A glutamate stands out at this site on large ribosomal subunit protein uL24, an acidic side chain on a surface of strands and loops where most charges are positive. The binder is a nanobody of 122 residues.

Target: MAKGLRIKRDDTVKVITGKDRGKTGRVLRVDPGRRRVFVEGLNMRKRHERPQQVPGTQRGSEVGGVVESEGPIHVSNVMLLDPNSGEPSRVGVRREDGRRVRVARRSGEKID

Starting nanobody: QVQLQESGGGLVQAGGSLRLSCAASGNISGADYMGWYRQAPGKEREFVAGIYSGGHTNYADSVKGRFTISRDNAKNTVYLQMNSLKPEDTAVYYCAVKFWSPVNPEATDSYWGQGTQVTVSS

A model of the two together, with the target as the first chain:
């Protein structure tokens, strides 16, 4: 892939299909290679960190617990919420002064 | 249908505070988005603050740290607390409430108030 995702960290998105459909949140990070985004509070996953024994041969204090974090959501399952209107929009790219800027395709207005 | 009525505007000295209210004639607890916008004479309407149904908020850079948007579903009202007001905040302030279509992901029903004047004197 020659370019990254059109959805960026700190965008607000709406989940448009699948699990969490209809919910919104802020993008915490993106994974361009897998075309995934991680959205605050959505697709929550629990992981058990295994208790670790203190060095030695006997059982010692154990440290572990349940860790909750946002799981990945494929970029095709989300849509940008235009920061100027709060409305869902697909993301386009336009050239301004030789630079590429993101625009909300619905309004034509810059997002960045 | 939803009808919106803004209130709380007026004249205030720089550094002062105002709290705008937007009362709705219909139930807005199901709204996907509520926002405040403003328009100064001779300028385009600009975004001020928004709140989504999940509770997260977004603010224009010019008001971050000074303005706070909130909602009270029991009173069917959305608020804008405006602190540390500046003459540049002088404008007509509009509230908007928006509902997204369950079947067309790009469709939105939007409702707007008639606006309330805020004037900040130096």
């Amino acid at each position: 892939m020659a370019k990254g995702l059109r959805i960026k960290r700190d965008d607000t998105v709406k989940v448009i299909t699948g699990k969490d459909r209809g919910k919104t949140g802020r993008v915490l990070r993106v994974d361009p290679g897998r075309r995934r985004v991680f959205v605050e509070g959505l697709n929550m996953r629990k992981r058990h960190e295994r208790p670790q024994q203190v060095p030695g041969t006997q059982r010692g204090s154990e440290v572990g617990g349940v860790v909750e974090s946002e799981g990945p959501i494929h970029v095709s399952n989300v849509m940008l919420l235009d920061p100027n209107s709060g409305e869902p929009s697909r993301v386009g790219v336009r050239r301004e002064d030789g630079r590429r800027v993101r625009v909300a395709r619905r309004s034509g207005e810059k997002i960045d | 249908q939803v009808q919106l009525q803004e209130s709380g505007g007026g004249l205030v000295q720089a550094g002062g505070s105002l709290r705008l209210s937007c009362a709705a004639s219909g139930n807005i607890s199901g709204a996907d988005y509520m926002g405040w916008y403003r328009q100064a004479p001779g300028k385009e309407r600009e975004f001020v603050a928004g709140i989504y149904s999940g509770g997260h908020t977004n603010y224009a850079d010019s008001v971050k740290g000074r303005f706070t948007i909130s909602r009270d579903n029991a009173k069917n009202t959305v608020y804008l607390q405006m602190n540390s007001l500046k003459p540049e905040d002088t404008a007509v302030y509009y509230c908007a409430v928006k509902f997204w279509s369950p079947v067309n992901p790009e469709a939105t029903d939007s409702y707007w108030g008639q606006g309330t004047q805020v004037t900040v004197s130096s």

Numbering is sequential along each chain, not an antibody scheme. Every structure and every effect on binding here is computed, a judgment of a modelled interface rather than a measurement.

That glutamate, the target's Glu87, starts in a salt bridge with the binder's Lys98. The binder's CDR2 lies near target Thr12 and Thr24 to Arg26, while its CDR3 covers target Met79, Leu81 and Pro88. All changes are to the binder.

## Variant 1: His56→Tyr/Thr108→Val

His56 in CDR2 rests on the target's Gly25, and Thr108 in CDR3 on its Glu87. Predicted binding is improved, making this the running best. Tyr56 extends to target Thr12 and Thr24, Val108 adds target Arg106, and the binder's Tyr52 gains a hydrogen bond to the target's Gly86 backbone. Broader packing may explain the gain, though neither change is isolated.

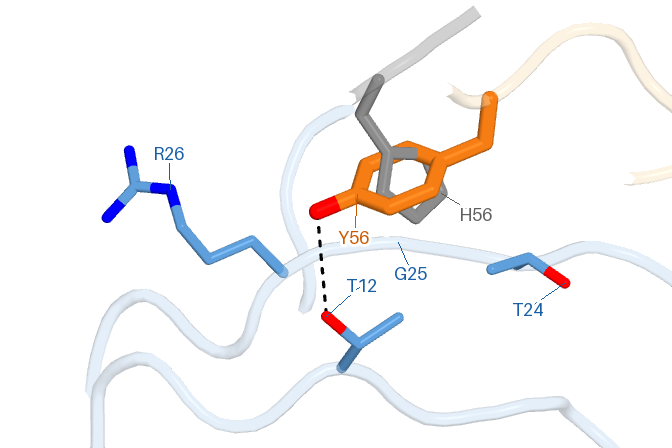
His56→Tyr, with the old side chain gray, the new one orange, and target Thr12, Thr24, Gly25 and Arg26 blue. These views use one predicted model apiece and draw its polar contacts as dashes; the description keeps to bonds found in a majority of the models.

## Variant 2: Tyr33→Val/Pro105→Lys

Tyr33 in CDR1 touches the target's Gly86, and Pro105 in CDR3 lies against its Met79 and Pro88. The calculation strongly disfavors the pair. Val33 makes no lasting contact, Lys105 trades Pro88 for target Ile16, and the binder's Glu106 loses its salt bridge to target Arg90. Lysine probably suits this nonpolar patch poorly.

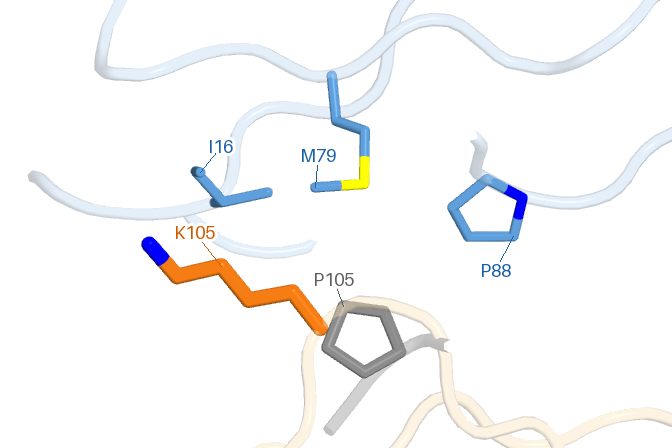
Pro105→Lys beside target Ile16, Met79 and Pro88.

## Variant 3: Tyr56→Lys/Asn58→His/Lys98→Ile

Tyr56 covers target Thr12, Thr24 and Gly25, and Asn58 grazes Thr12. Lys98 pairs with target Glu87 and hydrogen-bonds to the Ser85 backbone. This variant is predicted to bind far more weakly, with no reliable placement. Isoleucine can make neither of lysine's polar interactions, one plausible cause.

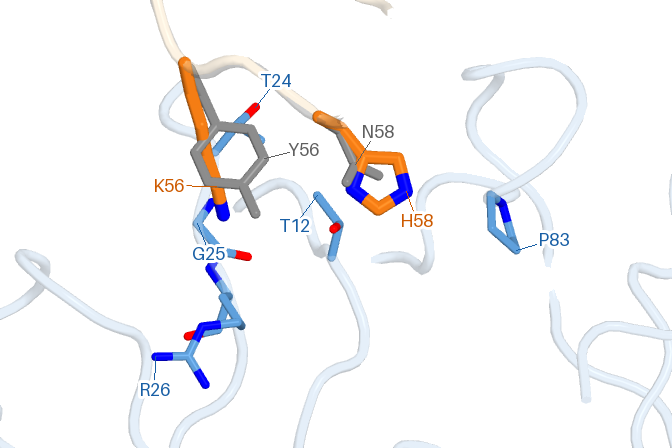
Tyr56→Lys/Asn58→His laid onto the earlier pose, near target Thr12, Thr24, Gly25 and Arg26.

## Variant 4: Tyr52→Arg/Ala107→Tyr/Ser110→Leu

Tyr52 contacts target Thr24, Leu81 and Gly86, while Ala107 and Ser110 only brush target Arg106 and Glu87, respectively. Predicted binding is sharply reduced, and the docking becomes uncertain. Replacing a well-seated ring with a flexible cation beside Leu81 is the likeliest cost.

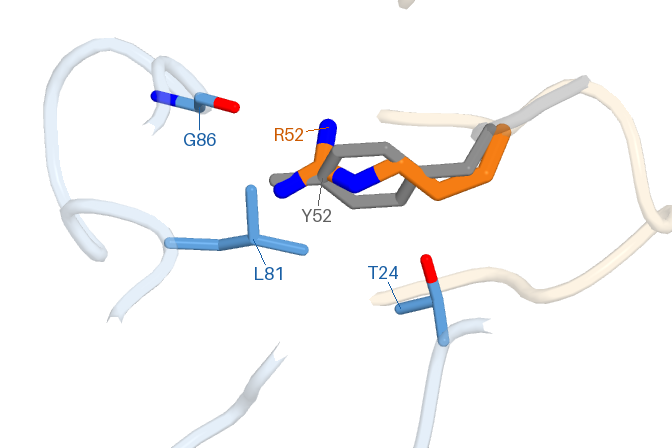
Tyr52→Arg laid onto the earlier pose, with target Thr24, Leu81 and Gly86.

## Variant 5: Gly30→Ser/Gly54→Asp/Asn104→Asp

None of the three original residues holds a steady contact with the target. The changes are expected to enhance affinity, and all enter the running best. Only Asp54 engages, hydrogen-bonding to the side chain and backbone of target Thr24. Those bonds may help here, as may extra negative charge near a basic protein.

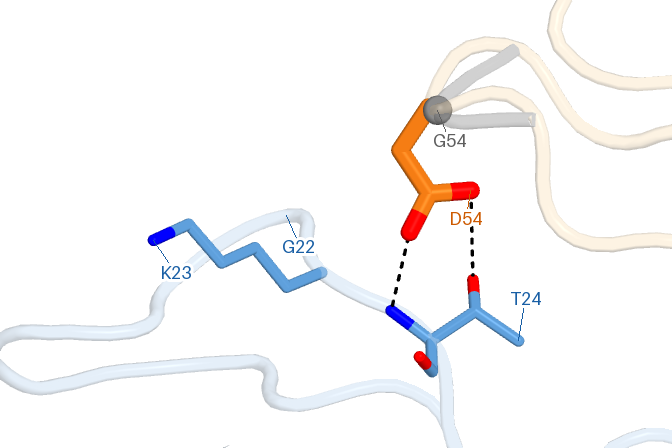
Gly54→Asp beside target Gly22, Lys23 and Thr24.

## Variant 6: Tyr56→Arg/Glu106→Tyr/Val108→His

Tyr56 lies over target Thr12, Thr24 and Gly25. The binder's Glu106 bonds with target Arg90 and Arg106, and Val108 touches target Glu87 and Arg106. The combination is expected to hurt badly, and no dependable complex emerges. Removing an acid and adding an arginine probably works against the target's positive charge.

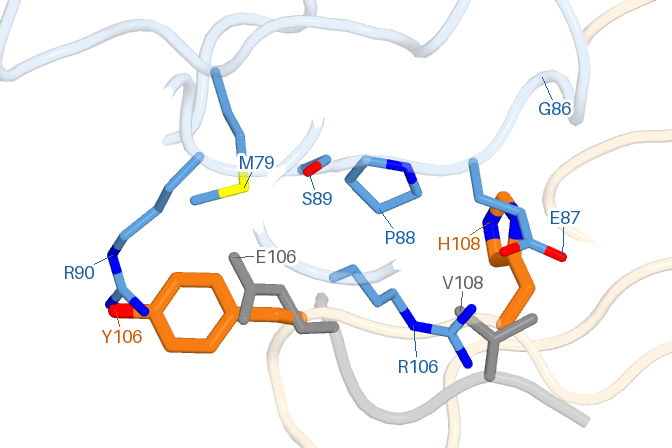
Glu106→Tyr/Val108→His laid onto the earlier pose, near target Glu87, Arg90 and Arg106.

## Variant 7: Asp54→Gly/Tyr56→His/Val108→Thr

These changes restore starting residues where the binder grips target Thr24 (Asp54), Thr12 through to the Thr24–Gly25 pair (Tyr56), and Glu87 and Arg106 (Val108). Predicted binding is reduced. Gly54 lets go, His56 only skims target Arg26, and Thr108 keeps just Glu87. The thinner packing likely explains the decline.

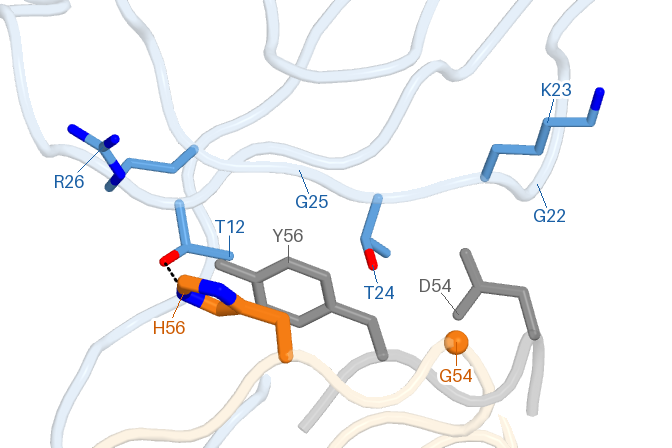
Tyr56→His/Asp54→Gly near target Thr12, Thr24, Gly25 and Arg26.

## Variant 8: Tyr33→Phe/Pro105→Arg/Val108→Thr

Tyr33 meets target Gly86, Pro105 meets Met79 and Pro88, and Val108 meets Glu87 and Arg106. A large drop in affinity is expected. Phe33 keeps its contact, but Thr108 loosens, and Arg105 leaves the nonpolar patch and sits near target Arg90. Repulsion between the arginines probably contributes.

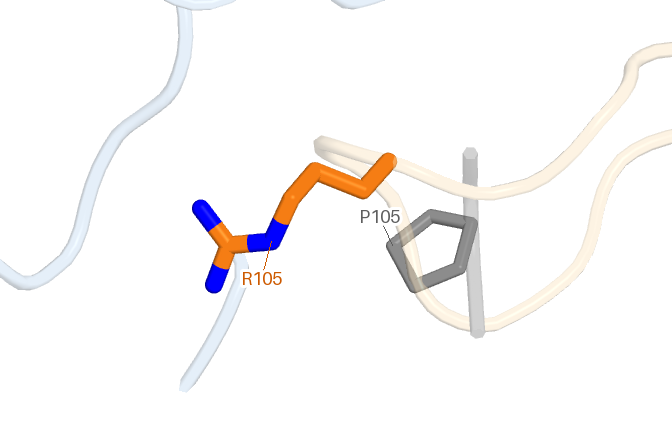
Pro105→Arg with the old binder laid onto the new pose, and no target residue close enough to draw.

## Variant 9: Tyr56→Asn/Trp100→Val/Glu106→Tyr

Tyr56 covers the target's Thr12, Thr24 and Gly25, Trp100 leans on its Glu87 and Pro88, and Glu106 holds its Arg90 and Arg106. This set is heavily disfavored by the calculation. The nanobody docks differently, with Asn56 near target Arg9, Val100 on Arg29, and Tyr106 on Arg34 and Pro72. Too little may remain to hold the original orientation.

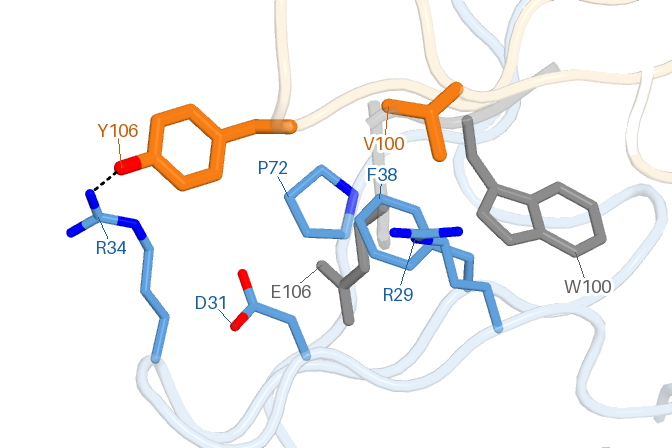
Glu106→Tyr/Trp100→Val with the old binder laid onto the new pose, near target Arg29, Arg34 and Pro72.

## Variant 10: Pro105→Gln/Glu106→Leu

Pro105 nestles against target Met79 and Pro88, and Glu106 forms its salt bridge with target Arg90. The variant is predicted to bind more weakly. Gln105 touches only target Ile16. Leu106 lies along target Ser89 and Arg90 and keeps the backbone bond to target Arg106, but cannot pair charges. Losing either the proline packing or the acid could be responsible.

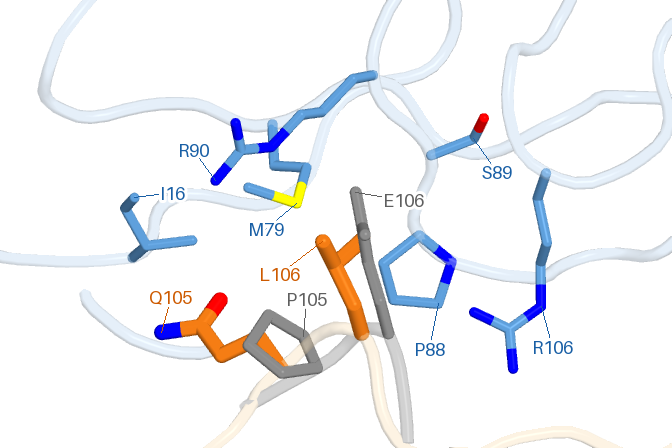
Glu106→Leu/Pro105→Gln among target Ile16, Met79, Pro88 and Arg90.

## Variant 11: Tyr33→Asp/Asp54→Glu/Tyr56→Arg

Tyr33 rests on target Gly86, Asp54 bonds to target Thr24, and Tyr56 spans target Thr12, Thr24 and Gly25. Predicted binding falls steeply, leaving no trustworthy pose. Exchanging both rings for charged groups may strip away too much packing.

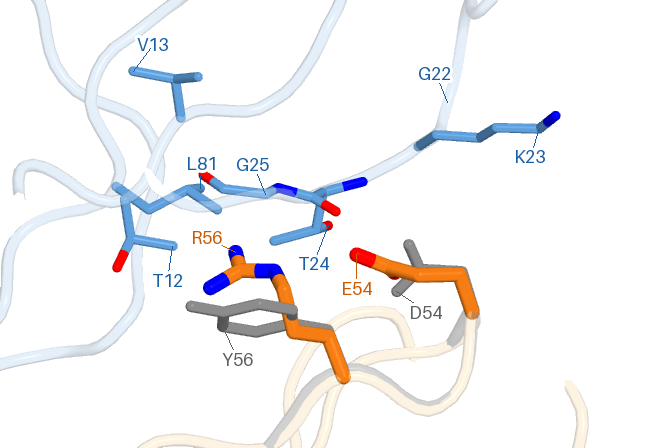
Tyr56→Arg/Asp54→Glu laid onto the earlier pose, near target Thr12, Lys23, Thr24 and Gly25.

## Variant 12: Tyr33→Met/Asp54→Phe/Tyr56→Arg

The same residues change, again at target Gly86, Thr12, Thr24 and Gly25. Affinity is expected to be much lower. Met33 still reaches Gly86, and Phe54 shifts to target Lys23. Arg56 hydrogen-bonds to target Asp10 and Thr12 but crowds target Arg26, and that like-charge approach may outweigh the new bonds.

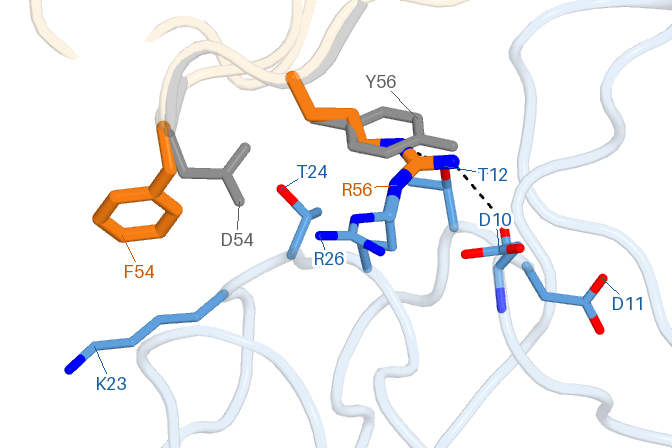
Tyr56→Arg/Asp54→Phe with the old binder laid onto the new pose, near target Asp10, Thr12, Lys23 and Arg26.

## Variant 13: Asp54→Gly/Tyr56→Val/Trp100→Phe

Asp54 holds target Thr24, Tyr56 covers target Thr12, Thr24 and Gly25, and Trp100 touches target Glu87 and Pro88. The variant is predicted to bind more tightly and becomes the running best.

Phe100 settles among target Lys14, Leu81 and Pro88. Gly54 all but releases Thr24, Val56 keeps Thr12 and Gly25, and the binder's Thr57 and Asn58 now hydrogen-bond to target Arg26. Smaller side chains may let CDR2 seat more snugly. The gain comes despite losing the salt bridge from binder Glu106 to target Arg90.

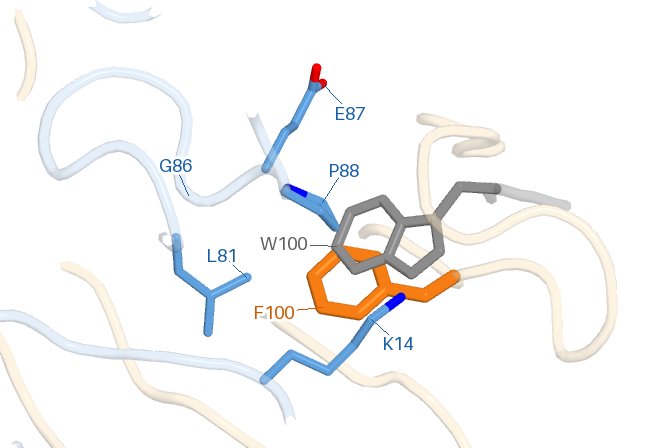
Trp100→Phe among target Lys14, Leu81, Glu87 and Pro88.

## Variant 14: Gly54→Asp/Val56→Phe

Gly54 hardly meets target Thr24, and Val56 sits on target Thr12 and Gly25. The calculation weighs heavily against this pair. Asp54 regains its Thr24 bonds and Phe56 adds Thr24 packing, yet the binder's Thr57 and Asn58 lose target Arg26. With Phe100 present, the Arg26 bonds may matter more, although a similar CDR2 was favored earlier and the contacts do not explain so large a drop.

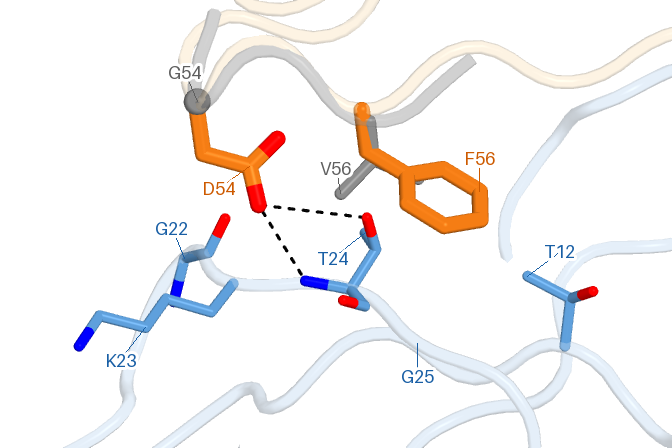
Val56→Phe/Gly54→Asp with the old binder laid onto the new pose, near target Thr12, Lys23, Thr24 and Gly25.

## Variant 15: Tyr52→Phe/Thr57→Lys/Lys98→Asp

Tyr52 touches target Thr12, Thr24 and Leu81 and bonds to the Gly86 backbone. Thr57's backbone binds target Arg26, and Lys98 holds target Ser85 and Glu87. Predicted binding is greatly reduced, with no convincing arrangement. Phe52 lacks the hydroxyl, while Lys57 and Asp98 would each face a like charge, so any of them could contribute.

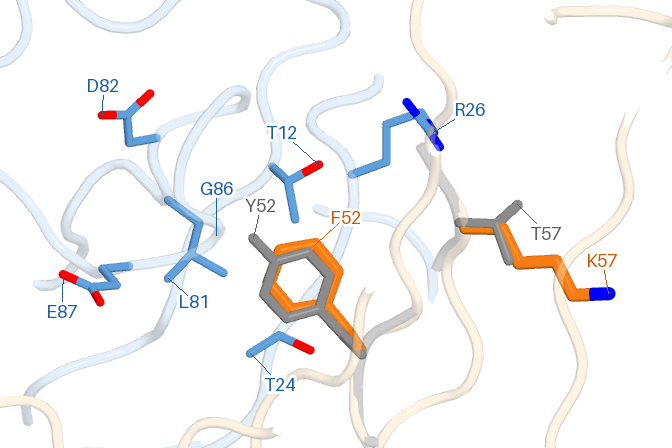
Tyr52→Phe/Thr57→Lys laid onto the earlier pose, near target Thr12, Arg26, Leu81 and Gly86.

## Variant 16: Tyr33→Arg/Phe100→Arg/Ser101→Val

Tyr33 contacts target Gly86, Phe100 lies among target Lys14, Leu81 and Pro88, and Ser101 skims Lys14. These changes are expected to reduce affinity severely, and the binder's position is unresolved. Arg100 would put a cation on a largely nonpolar patch beside a lysine, probably a poor match.

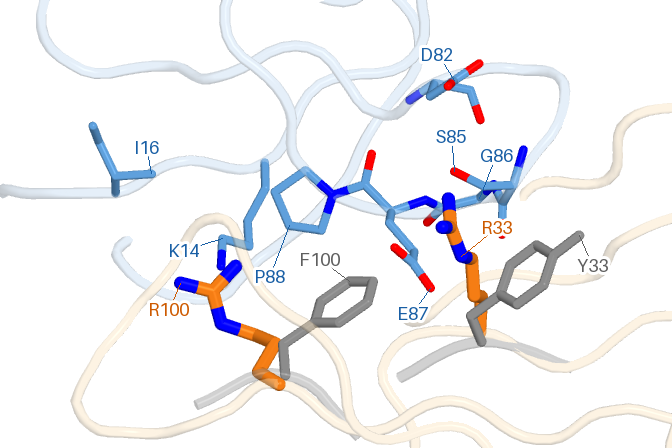
Phe100→Arg/Tyr33→Arg laid onto the earlier pose, near target Lys14, Gly86, Glu87 and Pro88.

## Variant 17: Tyr33→Phe/Phe100→Trp/Val108→Ser

Tyr33 touches target Gly86, Phe100 contacts target Lys14, Leu81 and Pro88, and Val108 rests on target Glu87. The set is expected to hurt. Trp100 keeps the same partners, but Phe33 and Ser108 draw back, and the binder's Tyr37 and Lys98 lose backbone bonds to target Asn84 and Ser85, respectively. A looser hold on that loop is a likely reason.

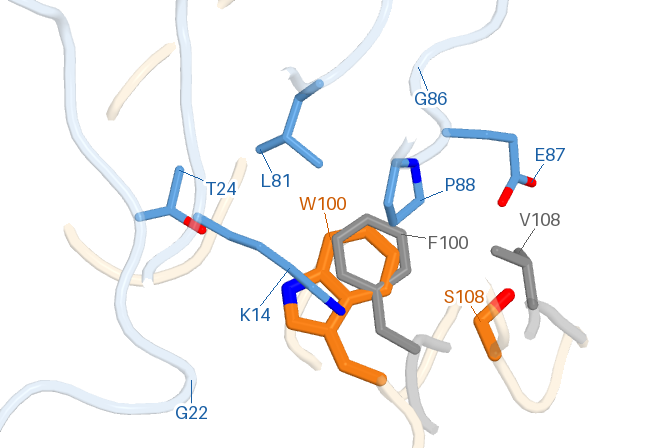
Phe100→Trp/Val108→Ser near target Lys14, Leu81, Glu87 and Pro88.

## Variant 18: Tyr52→Glu/Phe100→Leu/Ser101→Ala

Tyr52 and Phe100 both lean on target Leu81, with Tyr52 also bonding to Gly86, while Ser101 lightly contacts target Lys14. Much weaker binding is predicted, and no credible pose remains. Removing both rings from around Leu81 probably dismantles the center of the interface.

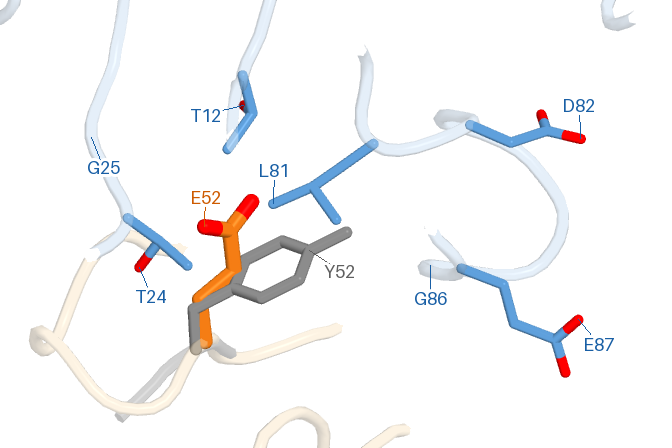
Tyr52→Glu laid onto the earlier pose, near target Thr12, Thr24, Leu81 and Gly86.

## What the target wants

Variant 13 is the best overall, with a confidently modelled interface and predicted binding far better than the start. It carries Gly30→Ser/His56→Val/Trp100→Phe/Asn104→Asp/Thr108→Val.

Final nanobody: QVQLQESGGGLVQAGGSLRLSCAASGNISSADYMGWYRQAPGKEREFVAGIYSGGVTNYADSVKGRFTISRDNAKNTVYLQMNSLKPEDTAVYYCAVKFFSPVDPEAVDSYWGQGTQVTVSS

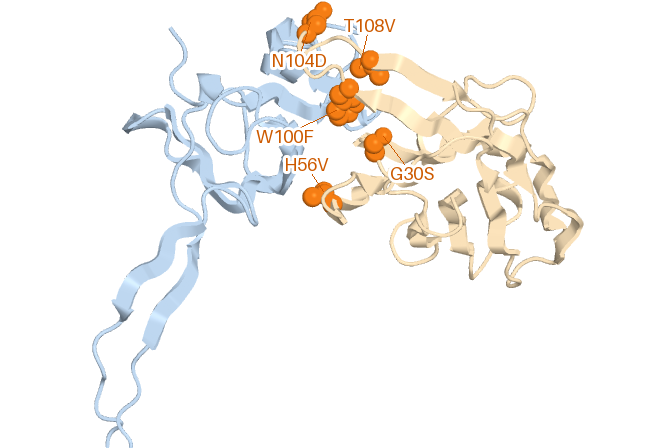
The final complex, target pale blue and binder pale orange, with side chains that differ from the start as orange spheres.

Since changes always came in groups, single-position preferences are inferences. The predictions favor aromatic rings around the target's Leu81, from binder Tyr52 and Phe100, and a compact Pro105 near target Ile16 and Met79. They favor Lys98 opposite target Glu87, with nonpolar Val108 alongside. Tyr33 seems to support the target's Asn84–Gly86 stretch, since every replacement that keeps a pose loses the bond from binder Tyr37 to Asn84.

In CDR2, the best combination pairs small Gly54 and Val56 with Thr57 and Asn58 bonding to target Arg26. Binder Glu106 appears worth keeping near the target's arginines, though its salt bridge is dispensable. The predictions argue against new positive charges at binder positions 52, 56, 100 and 105, against losing the central rings, and against extra Thr24 contact at the expense of Arg26.